# Edits to a nanobody directed at a glutaredoxin domain-containing protein

The target was a glutaredoxin domain-containing protein from Alphaproteobacteria.

Target sequence: MGVEIYTKDSCMFCKKAKEMFQENGIPYQEHDVSTVAKFKAMQDRITGAKTVPQIIIDGHLIGGFEVLDAHKEAIFAKLKKTRASG

Starting nanobody (VHH), numbered sequentially: EVQLQASGGGFVQPGGSLRLSCAASGYAFDFLSMGWFRQAPGKEREFVSAITSLEPPRTYYADSVKGRFTISRDNSKNTVYLQMNSLRAEDTATYYCAPAVYSGGRWRGSEGAYWGQGTQVTVSS

Predicted complex (target, then binder):
Amino acid sequence: MGVEIYTKDSCMFCKKAKEMFQENGIPYQEHDVSTVAKFKAMQDRITGAKTVPQIIIDGHLIGGFEVLDAHKEAIFAKLKKTRASG
Amino acid sequence: EVQLQASGGGFVQPGGSLRLSCAASGYAFDFLSMGWFRQAPGKEREFVSAITSLEPPRTYYADSVKGRFTISRDNSKNTVYLQMNSLRAEDTATYYCAPAVYSGGRWRGSEGAYWGQGTQVTVSS
């Protein structure tokens, strides 16, 4: 039931992703990957990731900002429904 | 680890049928629209079909496959399917699956999509 967002400093789409979750009242855990070691750790978890942000919900990958934005209605409706039920 | 594993391809005569499967491990599959795309040698990858994450899902097809192909999904197995009937030589291609977005009036694979190896479909006499 958790949202995780991988981010770097000075990342416009990272800011937009966080704001989207904040505006919808959904808490999230932020993972700063501004160092080489941390970025590599993200890539070990998310095969093929080349950019931030990367959004994970309940341990499963949504993708980057484009995917989040394109599916935001369904994602936030399901997240709000799940949290209300639980 | 995320993976997109397409399978079910093969050699088939014109007029034949094949059913493709795509297992999407590690993705938040229930939240994502999924798509099938294909690439023939010397051509750009093109959209074939998409299915939304809505309940009930909506389906979309390229004009060249409407009435012959059917997309479906099984959220309990994190799998999307493509039933291909009345196959033609021009359907010969490598078929790929990926999360899909509708943007700019077109369906396309989401930015950063990890396409995998795909599955080969060959339609020949």

All structures and effects on binding described here were computed, and however reasonable they seem, none was measured.

## Around the target's T47 and L61

The first candidate combined Y27D in CDR1 with Y114F in CDR3, replacing tyrosines that lay against target L61 and T47, respectively. It ranked far worse than the parent sequence, the best design to that point. No reliable binding mode was predicted, and the pair alone could not show which edit was responsible.

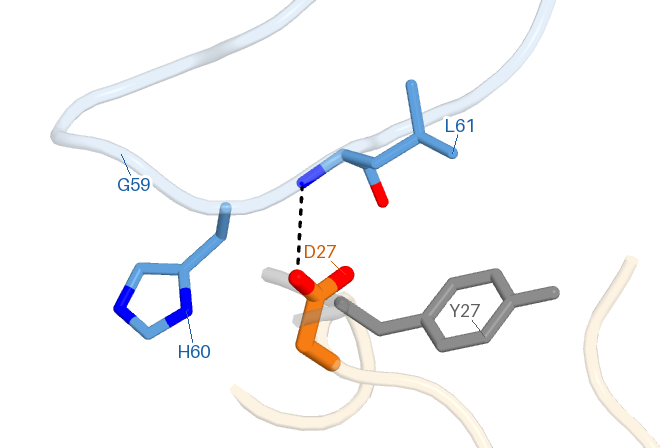
Y27D near target G59, H60 and L61, with the old side chain in gray, the new one in orange and target residues in blue. The close-ups each come from a single predicted structure, whose polar contacts are dashed; the discussion ignores those that don't recur across predictions.

Y114F was then made alone, removing the hydroxyl from the ring that met target T47. The ranking was essentially unchanged, and the parent sequence was kept. F114 still rested on T47, while binder F31 gained contact with target L79 and binder V2 left T47. The hydroxyl appeared dispensable.

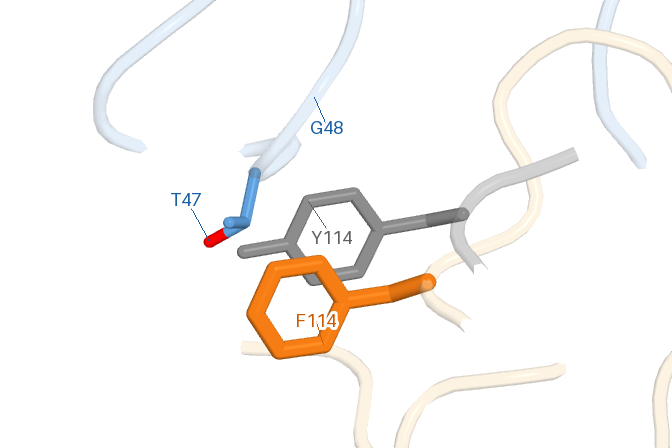
Y114F beside target T47 and G48.

G26F placed a ring at a CDR1 glycine whose backbone was hydrogen-bonded to that of target L61. The calculation had no clear preference, so G26 stayed. F26 preserved the bond and leaned on L61, but binder V2 lost both T47 and L61, perhaps cancelling any gain.

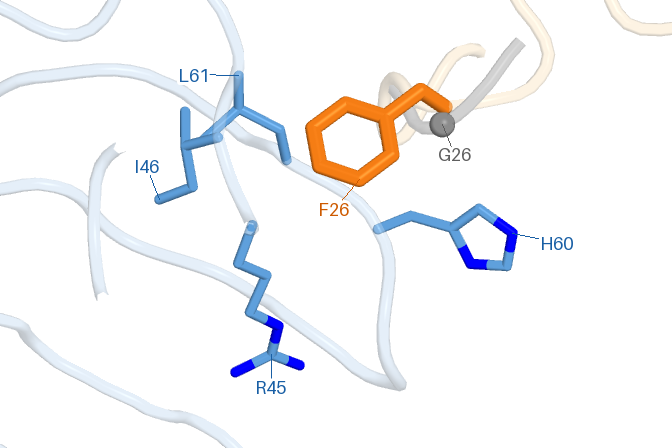
G26F with target R45, I46, H60 and L61.

Y27G removed the side chain that covered target L61. This candidate ranked level with the parent sequence and was not adopted. G27 made no persistent contact, and the nanobody bound differently in the model. The tyrosine may therefore have supported the original arrangement without being essential to the ranking.

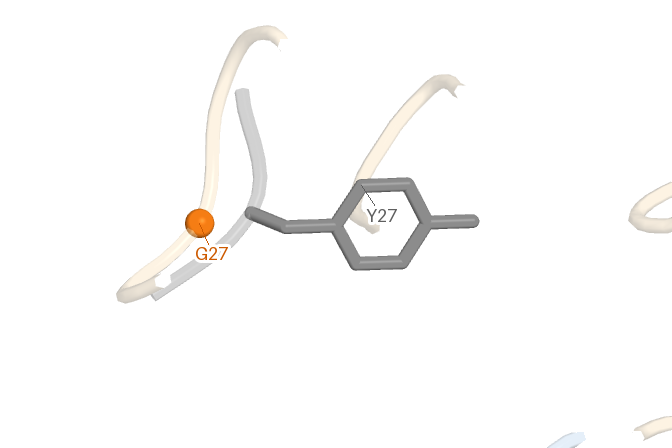
Y27G, with the old binder laid onto the new pose and no target residue near enough to draw.

Next, Y27D alone exchanged the same ring on target L61 for a carboxylate. The calculation strongly disfavored it. No dependable pose emerged, showing that this edit sufficed to produce a drop like that of the first candidate. Because glycine was tolerated, the likely cost was a charge beside a hydrophobic side chain.

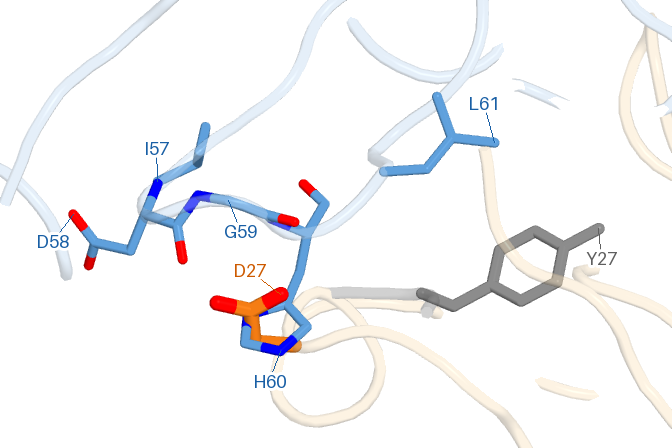
Y27D laid onto the earlier design's pose, near target I57, D58, G59, H60 and L61.

L32M altered a CDR1 leucine that sat against target I62. It underperformed in silico. The complex could no longer be placed with confidence, possibly because flexible methionine fitted this hydrophobic spot less well than branched leucine.

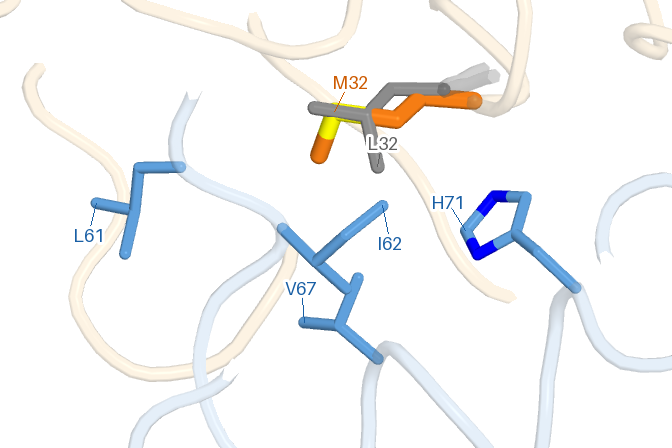
L32M among target L61, I62, V67 and H71.

G26M returned to the glycine that shared a backbone hydrogen bond with target L61. The candidate ranked worse, and the starting design remained the parent sequence. Its pose was uncertain. Bulk alone was an unlikely cause, since phenylalanine had been tolerated, and no contacts were available to explain the difference.

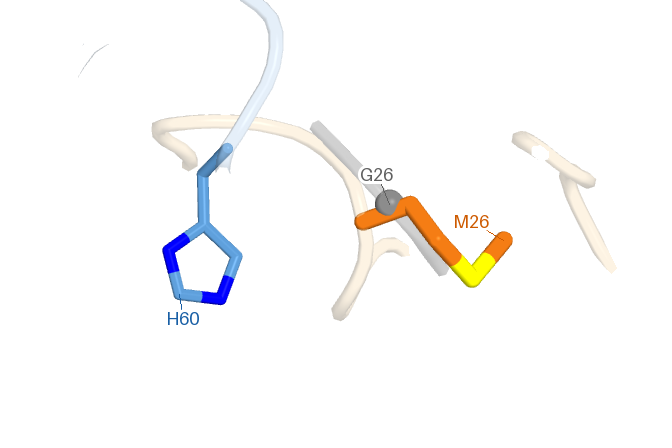
G26M next to target H60.

## CDR1 and CDR2 near the target's H71 and K78

M34F changed a CDR1 residue that had no stable contact with the target. It outperformed the parent sequence in silico and was carried forward. F34 did not engage the target either, and the model lost the contact of binder V2 with target T47 and the backbone hydrogen bond from binder D30 to target K78. These changes did not account for the gain. Position 34 usually points into a nanobody's core, so the ring may have steadied CDR1 from beneath.

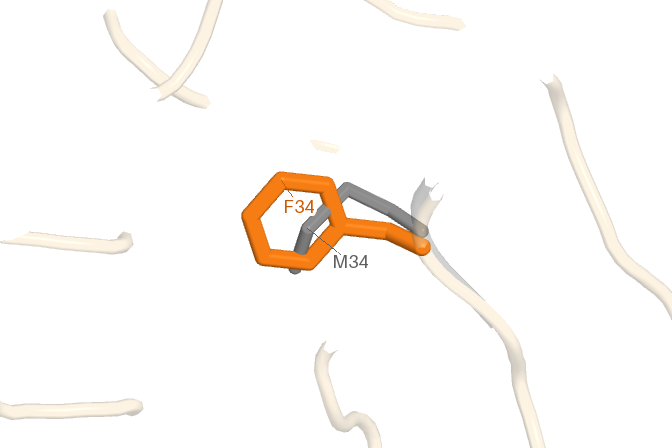
M34F, with no target residue close enough to be drawn.

S33R in CDR1 and S53M in CDR2 were introduced together. S33 had lain against target H71, hydrogen-bonding to it through both backbone and side chain, whereas S53 had only grazed target H71, A74 and K78. The pair was disfavored by the calculation. R33 retained its side-chain interactions with H71 and bonded to the backbone of target A70, but its own backbone bond to H71 was gone. M53 settled against H71 and A74. The lost bond may have outweighed the added contact, although neither edit was isolated.

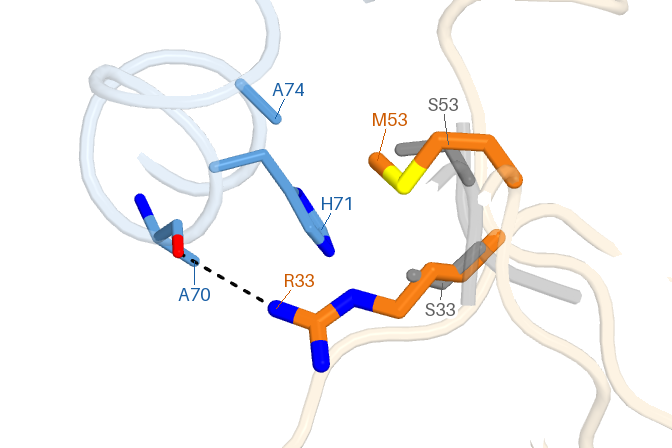
S33R and S53M facing target A70, H71 and A74.

F31W enlarged a CDR1 ring nestled among target I57, I62, I75, K78 and L79. The resulting candidate ranked far worse. W31 touched the same residues, and binder D30 even regained its backbone bond to K78, so the contacts offered no explanation. The larger indole may have strained the fit in this mostly aliphatic pocket.

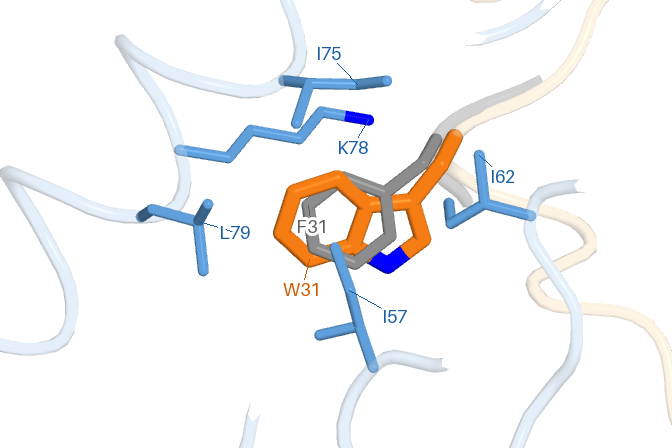
F31W amid target I57, I62, I75, K78 and L79.

L54P put proline at a CDR2 position with no lasting target contact. In silico, it underperformed the parent sequence. P54 also stayed clear of the target, but CDR1 rearranged its contacts. Binder F31 gained a backbone bond to target H71 and contact with A74 while leaving I57, and binder Y114 met target T47. Binder S33 lost its side-chain bond and packing with H71. Proline's constrained backbone may have disturbed the adjacent loop.

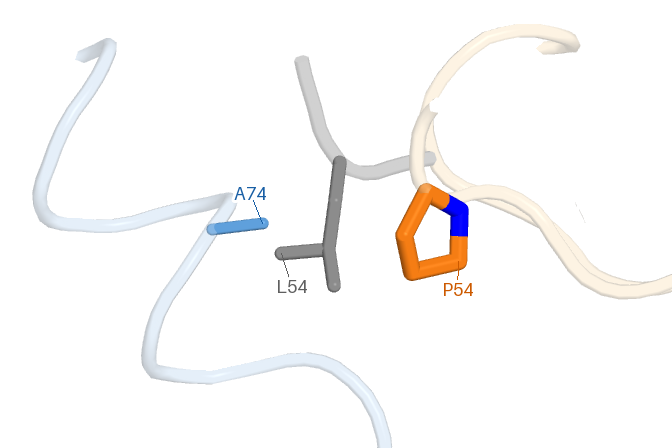
L54P near target A74.

T52D added a negative charge at another CDR2 position that did not consistently reach the target. The calculation favored it, and it joined M34F in the parent sequence. D52 likewise made no steady contact, so any benefit was presumably indirect, through loop shape or longer-range electrostatics.

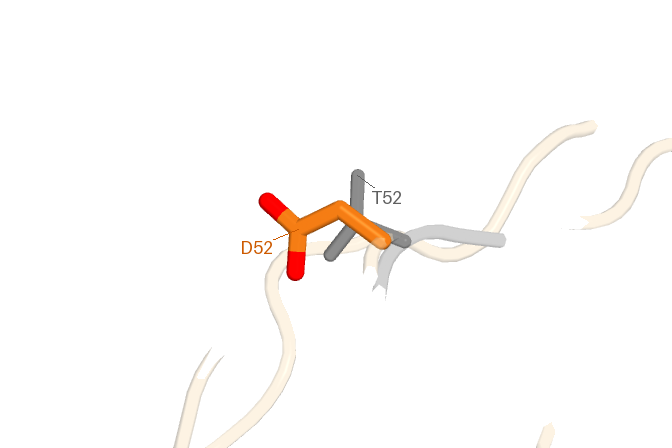
T52D, with no target residue within drawing distance.

F31L shrank the binder side chain lodged among target I57, I62, I75, K78 and L79. This candidate ranked worse. L31 kept I62, I75 and K78 and gained A74, but no longer reached I57 or L79. In this background, leucine probably filled the pocket less completely.

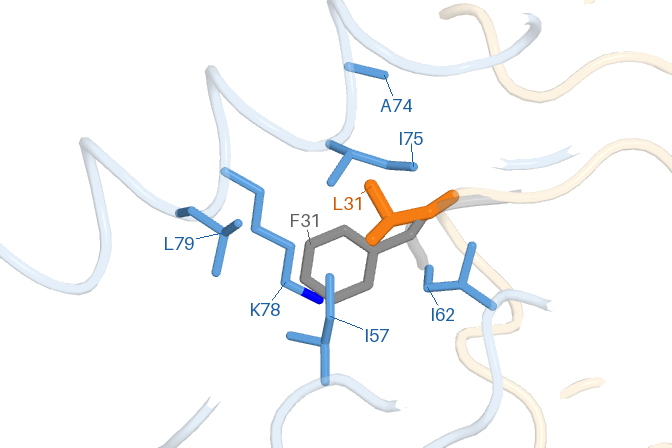
F31L with target I57, I62, A74, I75, K78 and L79.

## CDR3 and CDR1

S110D replaced a CDR3 serine that brushed target E66 and V67. It underperformed by a wide margin in silico. D110 had no stable target contact, binder S33 no longer lay against target H71, and binder E111 was no longer close to the like-charged E66. Repulsion between D110 and E66 could have displaced the loop in this background, although that remained conjecture.

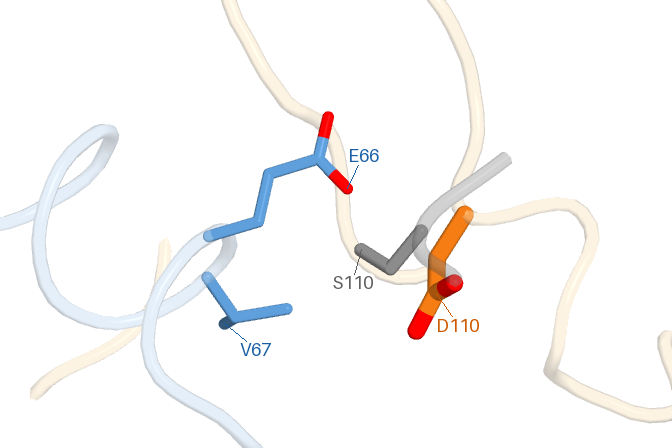
S110D beside target E66 and V67.

S33N lengthened the binder serine that lay against target H71 and bonded to it through backbone and side chain. The calculation strongly disfavored the edit. N33 kept a side-chain bond and contact with H71 but, like R33, lost the backbone bond. A small residue may be needed to bring the main chain close enough.

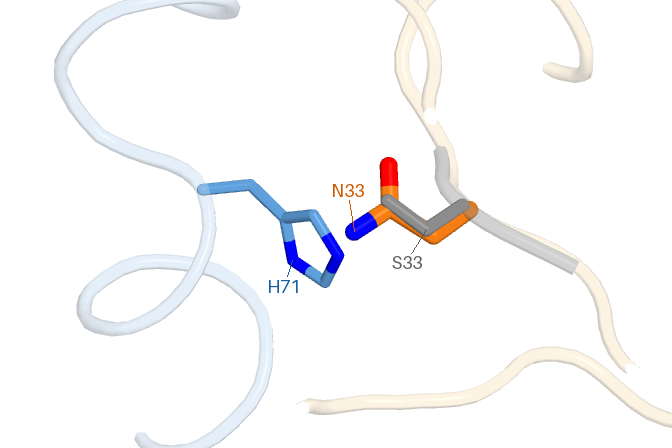
S33N next to target H71.

D30Q in CDR1 was paired with S110L in CDR3. D30 had made only marginal contact with target K78, as had S110 with target E66 and V67. Together the edits ranked worse. Q30 formed a backbone hydrogen bond to K78, L110 rested on V67, and binder E111 lost its proximity to E66. These apparently helpful changes did not explain the outcome. Removing a negative charge near K78 might have been costly, but the edits were not separated.

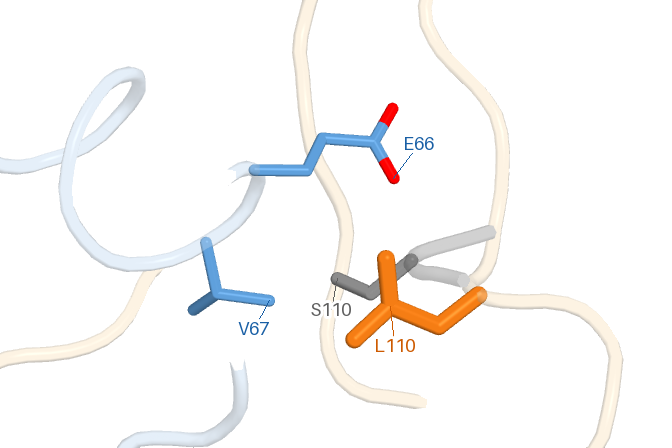
S110L with target E66 and V67.

F31L and S110D were then combined, replacing both the ring among target I57, I62, I75, K78 and L79 and the serine skimming target E66 and V67. The pair outperformed the parent sequence in silico and was retained, although each edit alone had ranked worse. L31 packed only against K78, and D110 now lay against V67. Binder E55 lost a salt bridge to K78, and binder E111 was again clear of E66, as it had been with S110D alone. The contacts did not settle the cause. Possibly the smaller residue at 31 let the nanobody shift enough to accommodate D110.

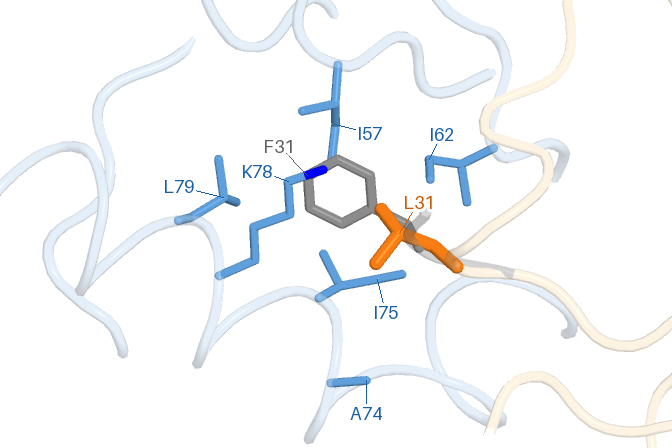
F31L, made here together with S110D, near target I57, I62, A74, I75, K78 and L79.

Y27K substituted a positive charge for the CDR1 ring on target L61. It ranked far worse and was discarded. As with aspartate, no trustworthy pose was obtained, suggesting that this site tolerated charge of either sign poorly.

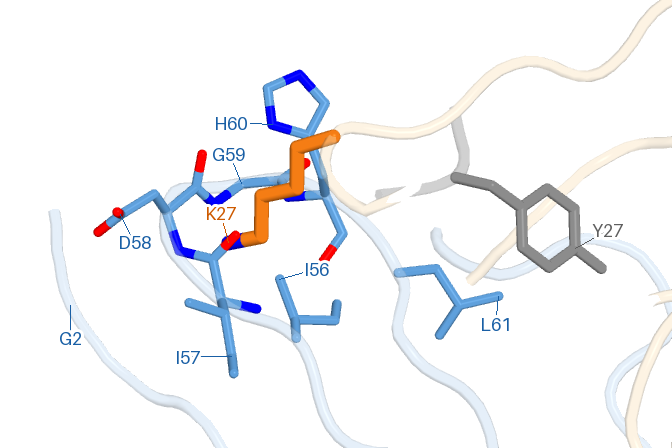
Y27K laid onto the earlier design's pose, with target G2, I56, I57, D58, G59, H60 and L61.

G112K changed a CDR3 glycine whose backbone was hydrogen-bonded to that of target K50. The edit was favored by the calculation and carried forward. K112 gave up that bond and only lightly touched target G48 and T51, which left the gain unexplained. Lysine may have restricted the loop or offset the nearby acidic binder residues D110 and E111.

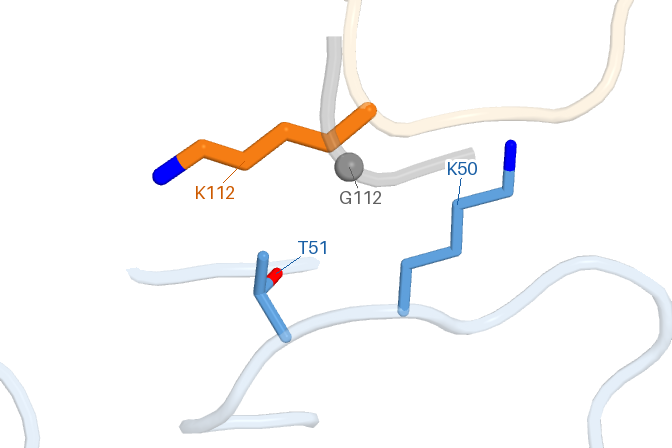
G112K near target K50 and T51.

## The resulting interface

The best design carried F31L, M34F, T52D, S110D and G112K. It ranked far better than the starting nanobody, and its interface was predicted with confidence.

Final sequence: EVQLQASGGGFVQPGGSLRLSCAASGYAFDLLSFGWFRQAPGKEREFVSAIDSLEPPRTYYADSVKGRFTISRDNSKNTVYLQMNSLRAEDTATYYCAPAVYSGGRWRGDEKAYWGQGTQVTVSS

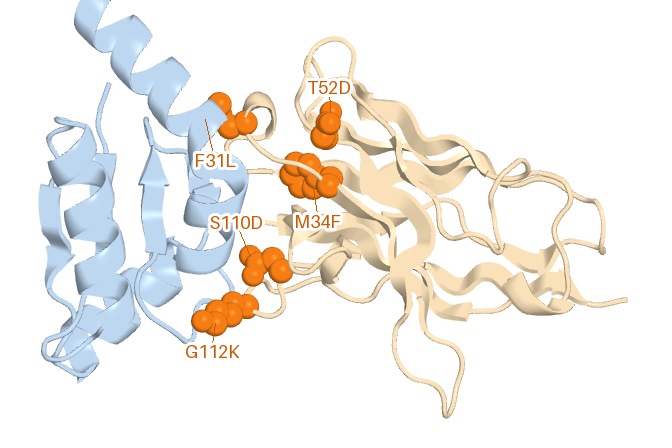
The final complex, with the target in pale blue, the binder in pale orange and side chains that differ from the start as orange spheres.

The predictions favored an interface carried mainly by CDR1. Binder G26 and A28 formed backbone hydrogen bonds with target L61, which was also covered by binder V2 and Y27. Binder L32 met target I62 and H71, L31 met target I75 and K78, and a small serine at 33 bonded to H71 through backbone and side chain. Binder V101 lay against target E66, V67 and A70, with D110 also on V67. Complementary charges flanked this largely hydrophobic surface, pairing binder D30 with target K78 and binder R108 with target E66. Phenylalanine at 34, aspartate at 52 and lysine at 112 were favored despite little or no direct contact.

The calculations argued against charge at binder position 27, methionine at 26 or 32, tryptophan at 31, a longer side chain at 33 and proline at 54. Positions 31 and 110 were best chosen jointly, since leucine and aspartate were favored together but disfavored singly.